The site on this bacterial HNH nuclease domain-containing protein poses a problem of mixed chemistry. A helical stretch presents small alanines among larger aliphatic side chains, with glutamate and arginine close by and a loop alongside. A binder has to fit that uneven surface while compensating for the water it strips from any polar group.

Target sequence: MSTTYIPTELRRRVRERAGNCCEYCKIREITTLLGCEVDHIISEKHGGLTIESNLALACFECNRAKGSDLGSYLTAEATQLTRFFHPRWDDWTVHFLYQPTGELVGLTPEGIVTARLFDFNRSIRVAERVALNLRGLYP

Starting minibinder, 65 residues: SPLRFFRGFSEEDAEQLFEAMRTPLRDFRSRGGSSPEDFARFVRRLAVLFGLSEEEVRDFIRENP

Computed backbone of the complex, before any changes:
Amino acid sequence: MSTTYIPTELRRRVRERAGNCCEYCKIREITTLLGCEVDHIISEKHGGLTIESNLALACFECNRAKGSDLGSYLTAEATQLTRFFHPRWDDWTVHFLYQPTGELVGLTPEGIVTARLFDFNRSIRVAERVALNLRGLYP
Amino acid sequence: SPLRFFRGFSEEDAEQLFEAMRTPLRDFRSRGGSSPEDFARFVRRLAVLFGLSEEEVRDFIRENP
């Protein structure tokens, strides 16, 4: 949970930059029931600053699943952490692919770890994307 | 029939939508011990997501035990 006030002007700039879409799963804020909020990419718990380069618009599901985490192990045998996809520096299309099944597939180690830990493919989220896609509203 | 729920869609698209609803229903049931409030919330969410009435969602649930 963020404890630092995020100024209104800063929140507005971040929303504009994001095009009012979740910057992790790309769902549009207007199409998701629980909305989006501006939050830290690197959580304050891990020393993240409240500055434009460390803020992203995230839907409720992504924000809740991410929590204060920064990454995970790619496999059970991995000896080094793999960081999450970073909305400010990473190219989304390098890391993720939308499948006709409604799934968001990770294409890189960072994409795989992010899709897994953010619960991109929890059944109700997949269902939401299929429903939106068939109406021309996602991606 | 999927077309009963998803009028105006192609048969293929209606089948895809119908199948997309089955997975979250199965997951909801697997949790067990759901309260009436949890069920109502689930029904509302599916209704919004799929453009159905809550009554239609309840029919879907009843028809897919």

All structures and binding changes here came from a model's predictions of each variant's interface, and none was measured. Each trial was made from, and compared with, the best design so far, which I call the template.

## Trial 1: Pro24His

Pro24, in the binder's first helix, rested against target Ser123, Ile124 and Ala127. The Pro24His variant, assessed against the target, showed a loss in predicted affinity. The model could not place it with confidence, so I can only infer that a polar ring suited this largely aliphatic patch poorly.

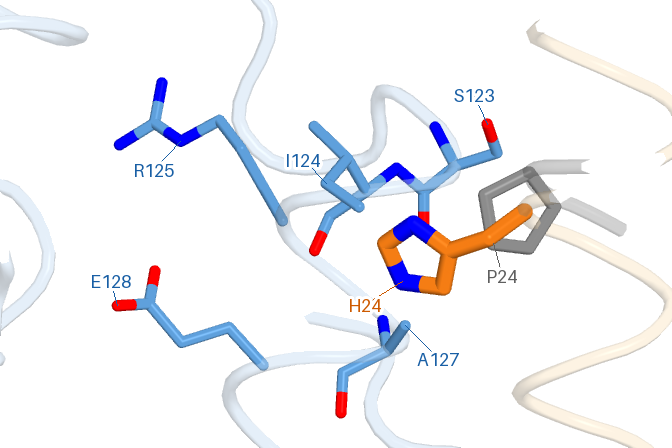
Pro24His laid onto the template's pose, with the old side chain gray, the new one orange, and target residues, including Ser123, Ile124 and Ala127, blue. The close-ups each come from a single predicted structure, whose polar contacts are dashed; a bond that most other predictions lack is treated as absent in the text.

## Trial 2: Pro24Asn

Pro24Asn offered the same three target residues a smaller side chain than histidine. Here the change lowered predicted binding, again leaving no reliable pose. Burying an amide without hydrogen-bond partners is costly, which may have been the trouble.

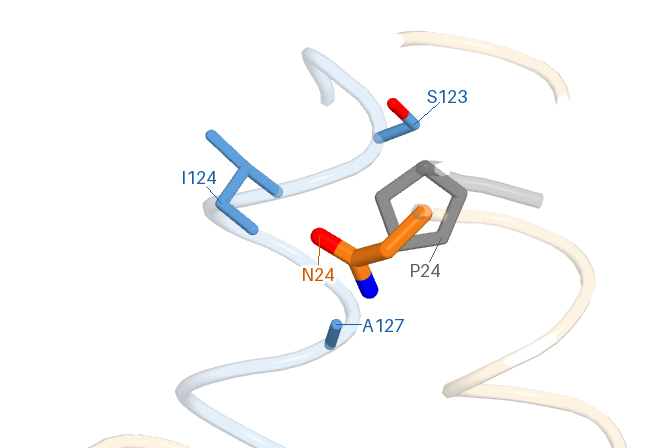
Pro24Asn laid onto the template's pose beside target Ser123, Ile124 and Ala127.

## Trial 3: Gln16Phe, Thr23Gln, Leu46Trp and Gly51Tyr

Binder Gln16 hydrogen-bonded to the backbone of target Pro100 and touched target Val130 and Leu134, while binder Thr23 met target Ser123. Binder Leu46 and Gly51 only grazed target Ile124 and Arg135, respectively.

As I read the prediction, these four changes were a loss for binding. No dependable pose emerged. Every replacement added bulk, so crowding is plausible, but I cannot blame any one of them.

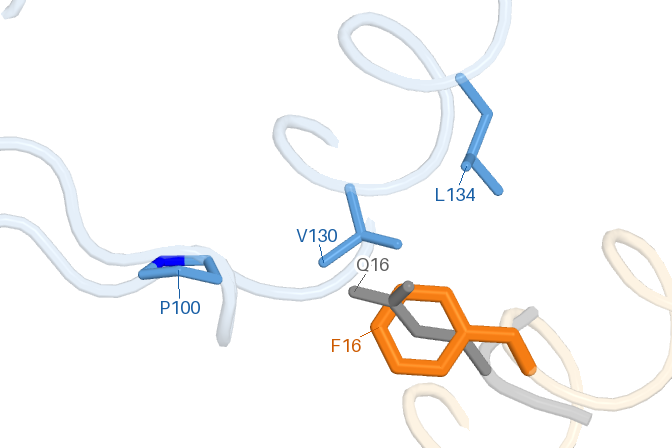
Gln16Phe with target Pro100, Val130 and Leu134.

## Trial 4: Leu17Lys, Ala20Ser, Pro24Ile and Arg45Lys

In the binder's first helix, Leu17 lay against target Ala131 and Leu134, Ala20 against target Ala127 and Val130, and Pro24 on the patch already described. Arg45, in its second helix, formed a salt bridge with target Glu61, touched target Ile124 and sat near the like charge of target Arg122.

Together, these changes within the binding region were predicted to disfavor binding. The pose was uncertain. Putting polar groups at two hydrophobic contacts may have hurt, and the trial says little about isoleucine at 24 by itself.

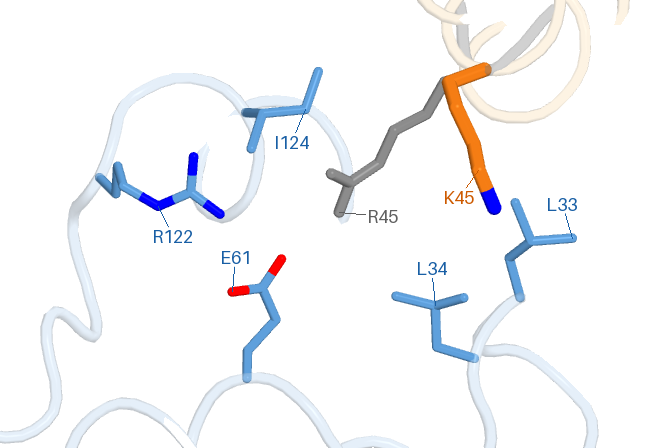
Arg45Lys laid onto the template's pose near target Glu61, Arg122 and Ile124.

## Trial 5: Phe50Asp

Phe50, in the binder's second helix, covered target Ala127 and Ala131, and its backbone hydrogen-bonded to target Arg135. Our calculations indicated that Phe50Asp strongly disfavored complex formation. They gave no trustworthy pose, but a carboxylate would presumably be a poor substitute for a ring lying over two methyl groups.

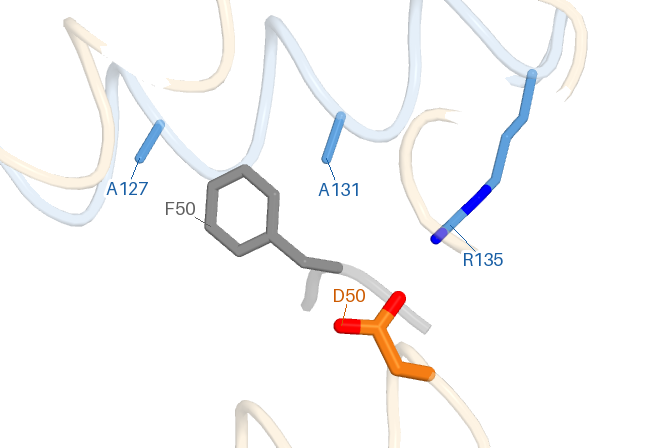
Phe50Asp laid onto the template's pose beside target Ala127, Ala131 and Arg135.

## Trial 6: Pro24Leu

The template was still the starting design, with its Pro24 against target Ser123, Ile124 and Ala127. Following Pro24Leu, predicted binding was greatly enhanced, and this variant became the template.

Leu24 lay against target Ile124, Ala127 and Glu128. Leucine probably filled this nonpolar space better, and it also restores the backbone NH that proline denies a helix.

The surrounding contacts shifted too. Binder Phe9 reached target Leu134, binder Thr23 reached target Ala127, and binder Asp27 exchanged its hydrogen bond to target Ser123 for contact with target Ile124. Binder Arg45 lost both its salt bridge to target Glu61 and its proximity to target Arg122.

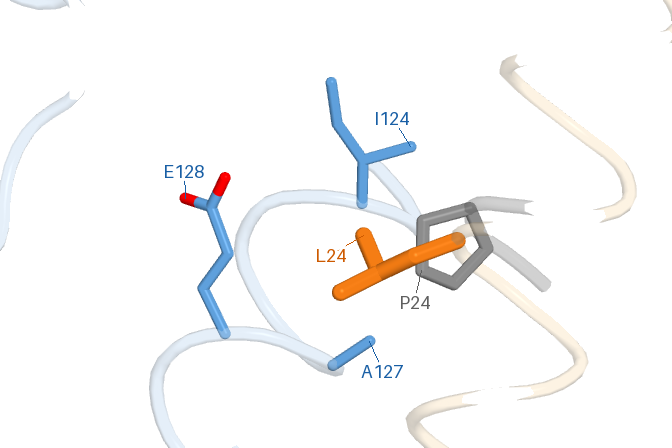
Pro24Leu with target Ile124, Ala127 and Glu128, the old binder laid onto the new pose.

## Trial 7: Leu24Tyr

Leu24Tyr replaced the leucine that now met target Ile124, Ala127 and Glu128. This variant showed a large loss in computed affinity. Tyrosine touched the same three residues, and binder Leu49 even gained contact with target Ala131, so the contacts do not explain the result. I suspect the rigid, hydroxyl-bearing ring fitted less well than leucine.

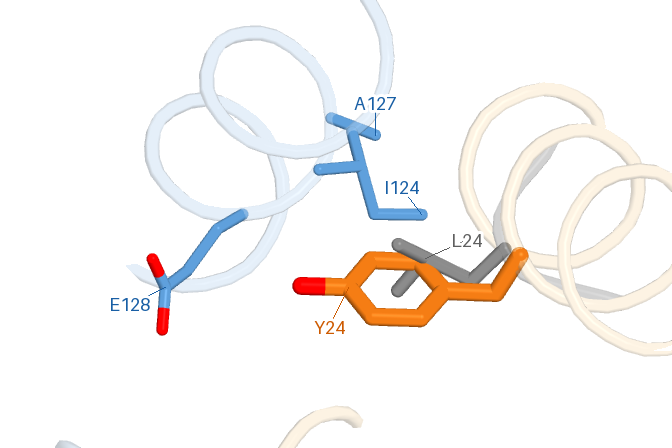
Leu24Tyr with target Ile124, Ala127 and Glu128.

## Trial 8: Arg4Glu

Arg4 sat in a binder loop and made no consistent contact with the target. Here Arg4Glu kept predicted binding about steady, and the template stayed as it was. Glutamate found no lasting partner either, so the charge reversal was probably too remote to matter.

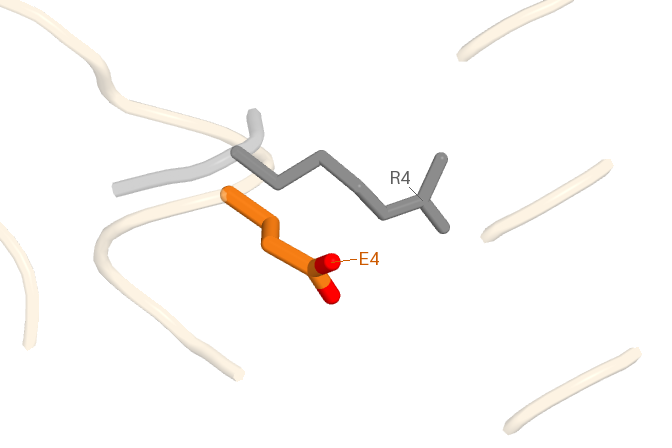
Arg4Glu, with no target residue close enough to be drawn.

## Trial 9: Val48Gln

Val48, in the binder's second helix, hydrogen-bonded through its backbone to target Arg135. The way I see it, Val48Gln was a gain for modelled binding, and it entered the template. Gln48 kept that backbone bond and added nothing, leaving the gain unexplained by contacts. Glutamine's greater helix propensity is one possible contribution.

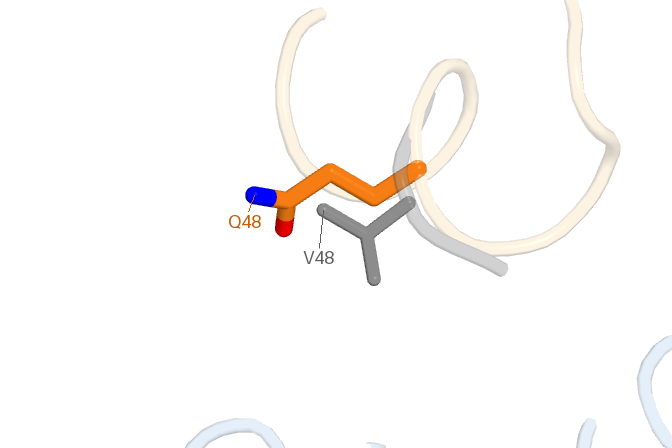
Val48Gln, with no target residue near enough to be shown.

## Trial 10: Asp13Tyr

Asp13, in the binder's first helix, leaned on target Leu134. Asp13Tyr, within this part of the binding region, strongly disfavored binding in the prediction. Tyr13 held no steady contact, binder Gln16 lost target Leu134, and binder Leu17 lost target Ala131. Either the ring's bulk or the missing charge may have unsettled the neighboring packing.

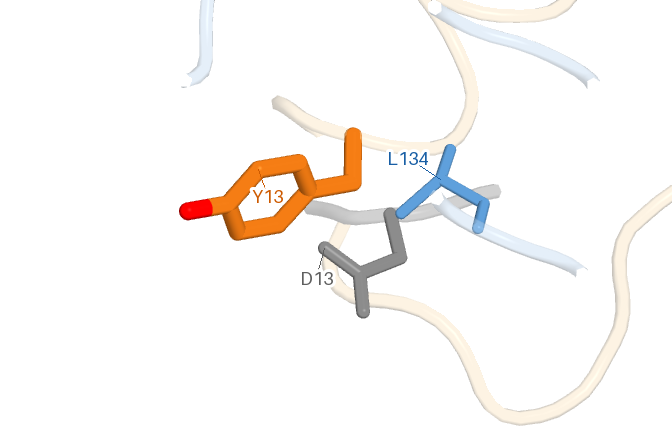
Asp13Tyr with target Leu134.

## Trial 11: Arg45Tyr

In this template, binder Arg45 hydrogen-bonded to the backbone of target Thr31, touched target Leu33 and formed a salt bridge with target Glu128. Our calculations indicated that Arg45Tyr was roughly neutral toward complex formation, and the template kept arginine.

Tyr45 lay against target Thr31, Thr32, Leu33 and Glu128, hydrogen-bonding to the last, and binder Arg41 reached target Leu33. However, binder Gln16 lost its bond to target Pro100, and both it and binder Ala20 lost target Val130. The gains and losses may have cancelled.

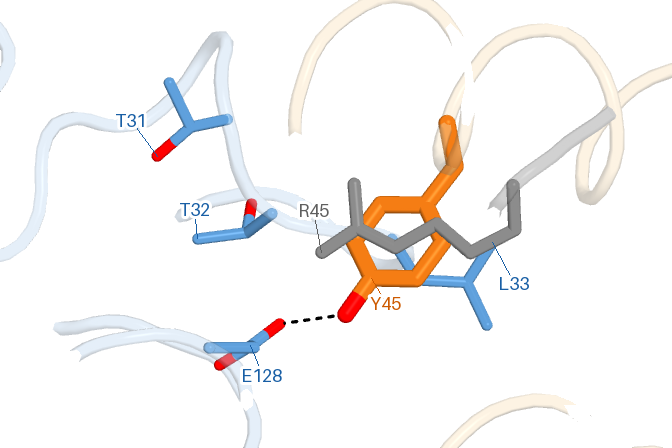
Arg45Tyr with target Thr31, Thr32, Leu33 and Glu128.

## Trial 12: Ala20Val, Leu24Trp, Arg45Gln and Gly51Tyr

Binder Ala20 and Leu24 between them covered target Ile124, Ala127, Glu128 and Val130. Binder Arg45 linked target Thr31 and Leu33 with Glu128, and binder Gly51 brushed target Arg135.

Following the four changes, predicted binding was sharply reduced, and the binder could not be placed reliably. Enlarging both residues facing target Ala127 could have held the helices apart, although no single cause was isolated.

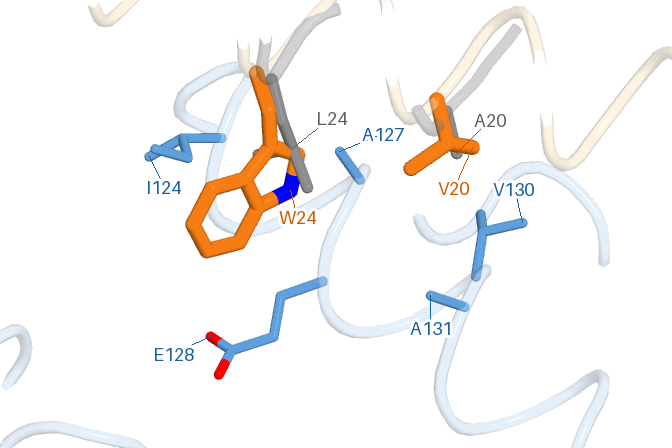
Leu24Trp and Ala20Val with target Ile124, Ala127, Glu128, Val130 and Ala131.

## Trial 13: Arg45Val

Arg45Val removed the side chain that made polar bonds to target Thr31 and Glu128. Assessed against the target, the variant lost predicted affinity.

Val45 touched only target Thr32 and Leu33. Binder Arg41 and Leu49 picked up target Leu33 and Thr31, respectively, but binder Phe9, Gln16 and Ala20 lost their respective contacts with target Leu134, Pro100 and Val130. Unlike arginine and tyrosine, valine has no side-chain donor for target Glu128, which probably contributed.

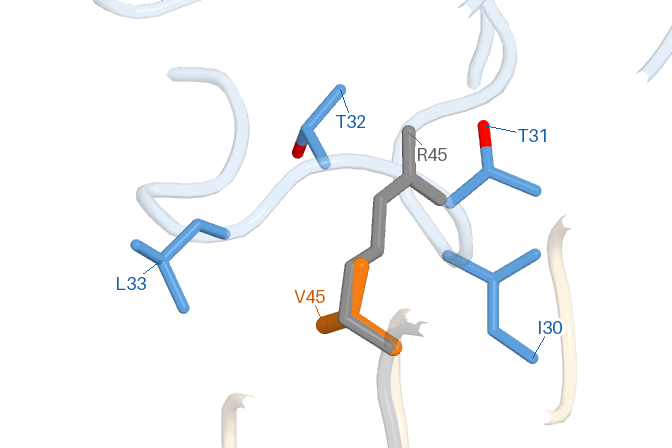
Arg45Val with target Ile30, Thr31, Thr32 and Leu33, the old binder laid onto the new pose.

## Trial 14: Asp13Glu

Asp13Glu added one methylene to the acidic side chain beside target Leu134. Here the change left computed binding about level, and the template was retained. Glu13 made the same contact, suggesting room for a slightly longer, flexible acid.

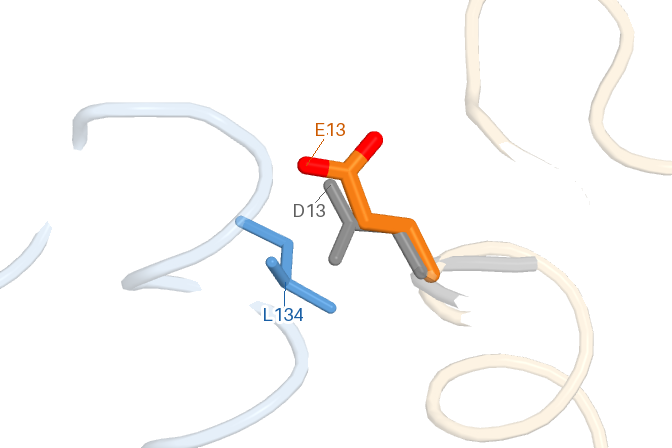
Asp13Glu with target Leu134.

## Trial 15: Arg45His

Arg45His put an imidazole where arginine had engaged target Thr31, Leu33 and Glu128. To my eye, it was a non-event for predicted binding, and it was not carried forward. His45 rested on target Thr32 and Leu33 and hydrogen-bonded to target Glu128. This suggests that a hydrogen bond to that carboxylate could stand in for the salt bridge.

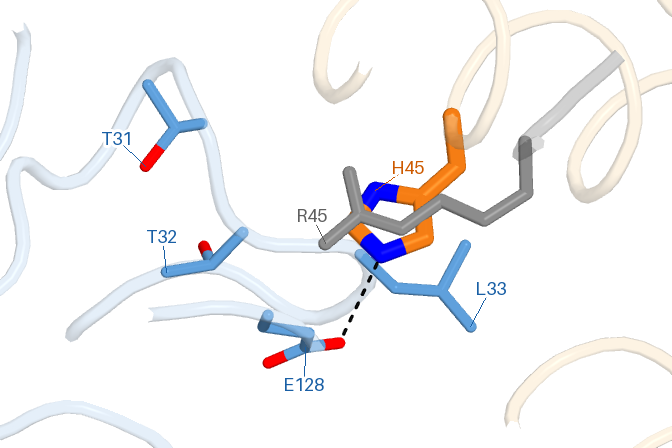
Arg45His with target Thr31, Thr32, Leu33 and Glu128.

## Trial 16: Asp13Trp

Asp13Trp exchanged the small acid touching target Leu134 for an indole. This change within the binding region was predicted to disfavor binding heavily, and no convincing pose remained. Taken with tyrosine and glutamate, it suggests that the position accepted acids better than large rings, though I cannot separate charge from shape.

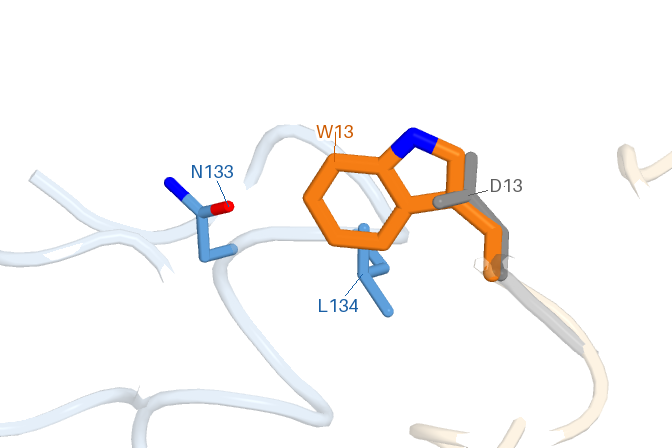
Asp13Trp laid onto the template's pose beside target Asn133 and Leu134.

## Trial 17: Leu17Arg, Leu24Tyr, Arg45Val and Phe50Leu

Binder Leu17 and Phe50 shared target Ala131, with the leucine also on target Leu134. Binder Leu24 covered target Ile124, Ala127 and Glu128, and binder Arg45 paired with that glutamate.

Our calculations indicated that the combination strongly disfavored complex formation, with no reliable placement. Leu24Tyr and Arg45Val had each been unfavorable alone, so the result cannot tell us what the other two changes did.

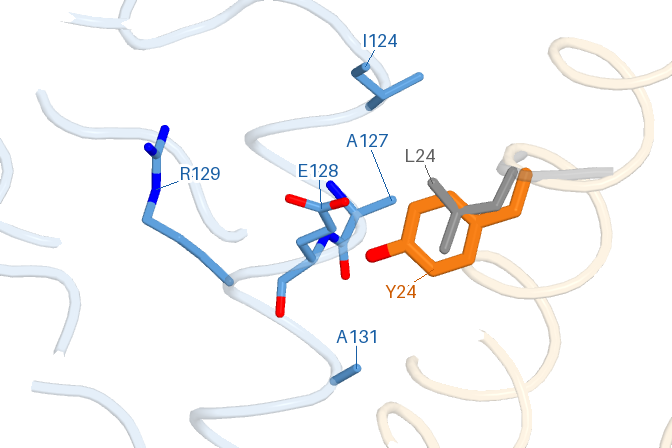
Leu24Tyr laid onto the template's pose near target Ile124, Ala127, Glu128 and Ala131.

## Trial 18: Asp13Glu, Phe18Ala, Arg45Tyr and Gln48Val

Binder Asp13 touched target Leu134, while Phe18 in the same binder helix had no regular target contact. Binder Arg45 engaged target Thr31, Leu33 and Glu128, and the backbone of binder Gln48 bonded to target Arg135. Following these changes, predicted binding was enhanced, and all four entered the template.

Glu13 kept target Leu134, and Ala18 made no steady contact. Tyr45 again lay across target Thr31, Thr32, Leu33 and Glu128 and hydrogen-bonded to the glutamate. The restored Val48 kept the backbone bond and now touched target Thr31. As in trial 11, binder Arg41 gained target Leu33, while the contacts with target Pro100 and Val130 were lost.

Asp13Glu and Arg45Tyr had each been neutral alone, and Gln48Val undid an earlier gain. Tyrosine and valine may have packed well together around target Thr31, but Phe18Ala was never tested separately, so the credit belongs to the set.

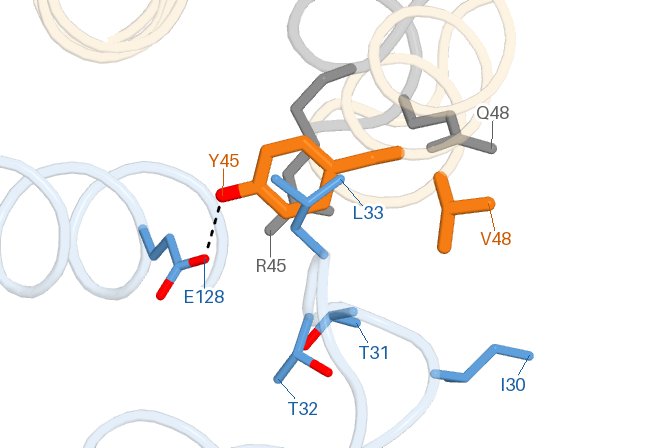
Arg45Tyr and Gln48Val with target Ile30, Thr31, Thr32, Leu33 and Glu128.

## The best design

The variant from trial 18 was the best overall, with a confidently modelled interface and far better predicted binding than the start. It differed from the start by Asp13Glu, Phe18Ala, Pro24Leu and Arg45Tyr.

Final sequence: SPLRFFRGFSEEEAEQLAEAMRTLLRDFRSRGGSSPEDFARFVRYLAVLFGLSEEEVRDFIRENP

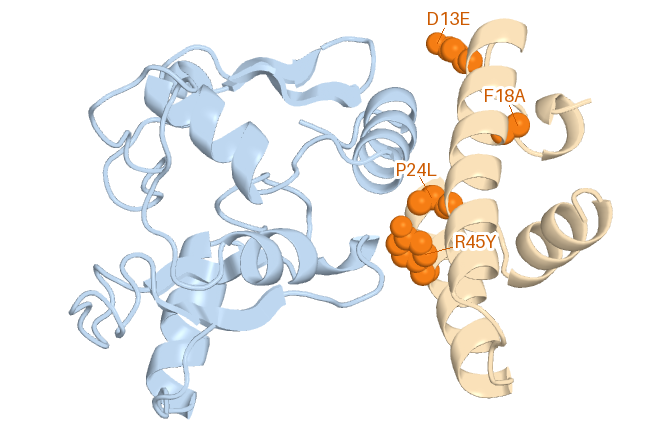
The whole final complex, with the target pale blue, the binder pale orange and the side chains that differ from the start as orange spheres.

## What this target wants

The predictions favored a closely fitted nonpolar face along the target's helical stretch from Ser123 to Arg135. Leucine at binder position 24, over target Ile124 and Ala127, gave the clearest gain. Binder Leu17, Ala20, Leu49 and Phe50 completed the core around target Ala127 and Ala131, although of these only Phe50 was changed alone. The binder backbone at 48 and 49 held target Arg135, and the preferred side chain at 48 appeared to depend on the other changes present.

At binder position 45, the predictions favored a residue that could both touch target Leu33 and donate a hydrogen bond to target Glu128, with arginine, tyrosine and histidine about equal as single alternatives. At binder position 13, beside target Leu134, either aspartate or glutamate served.

On the binder, they argued against proline, histidine, asparagine or tyrosine at 24, large aromatics at 13, valine at 45, and aspartate in place of the ring at 50.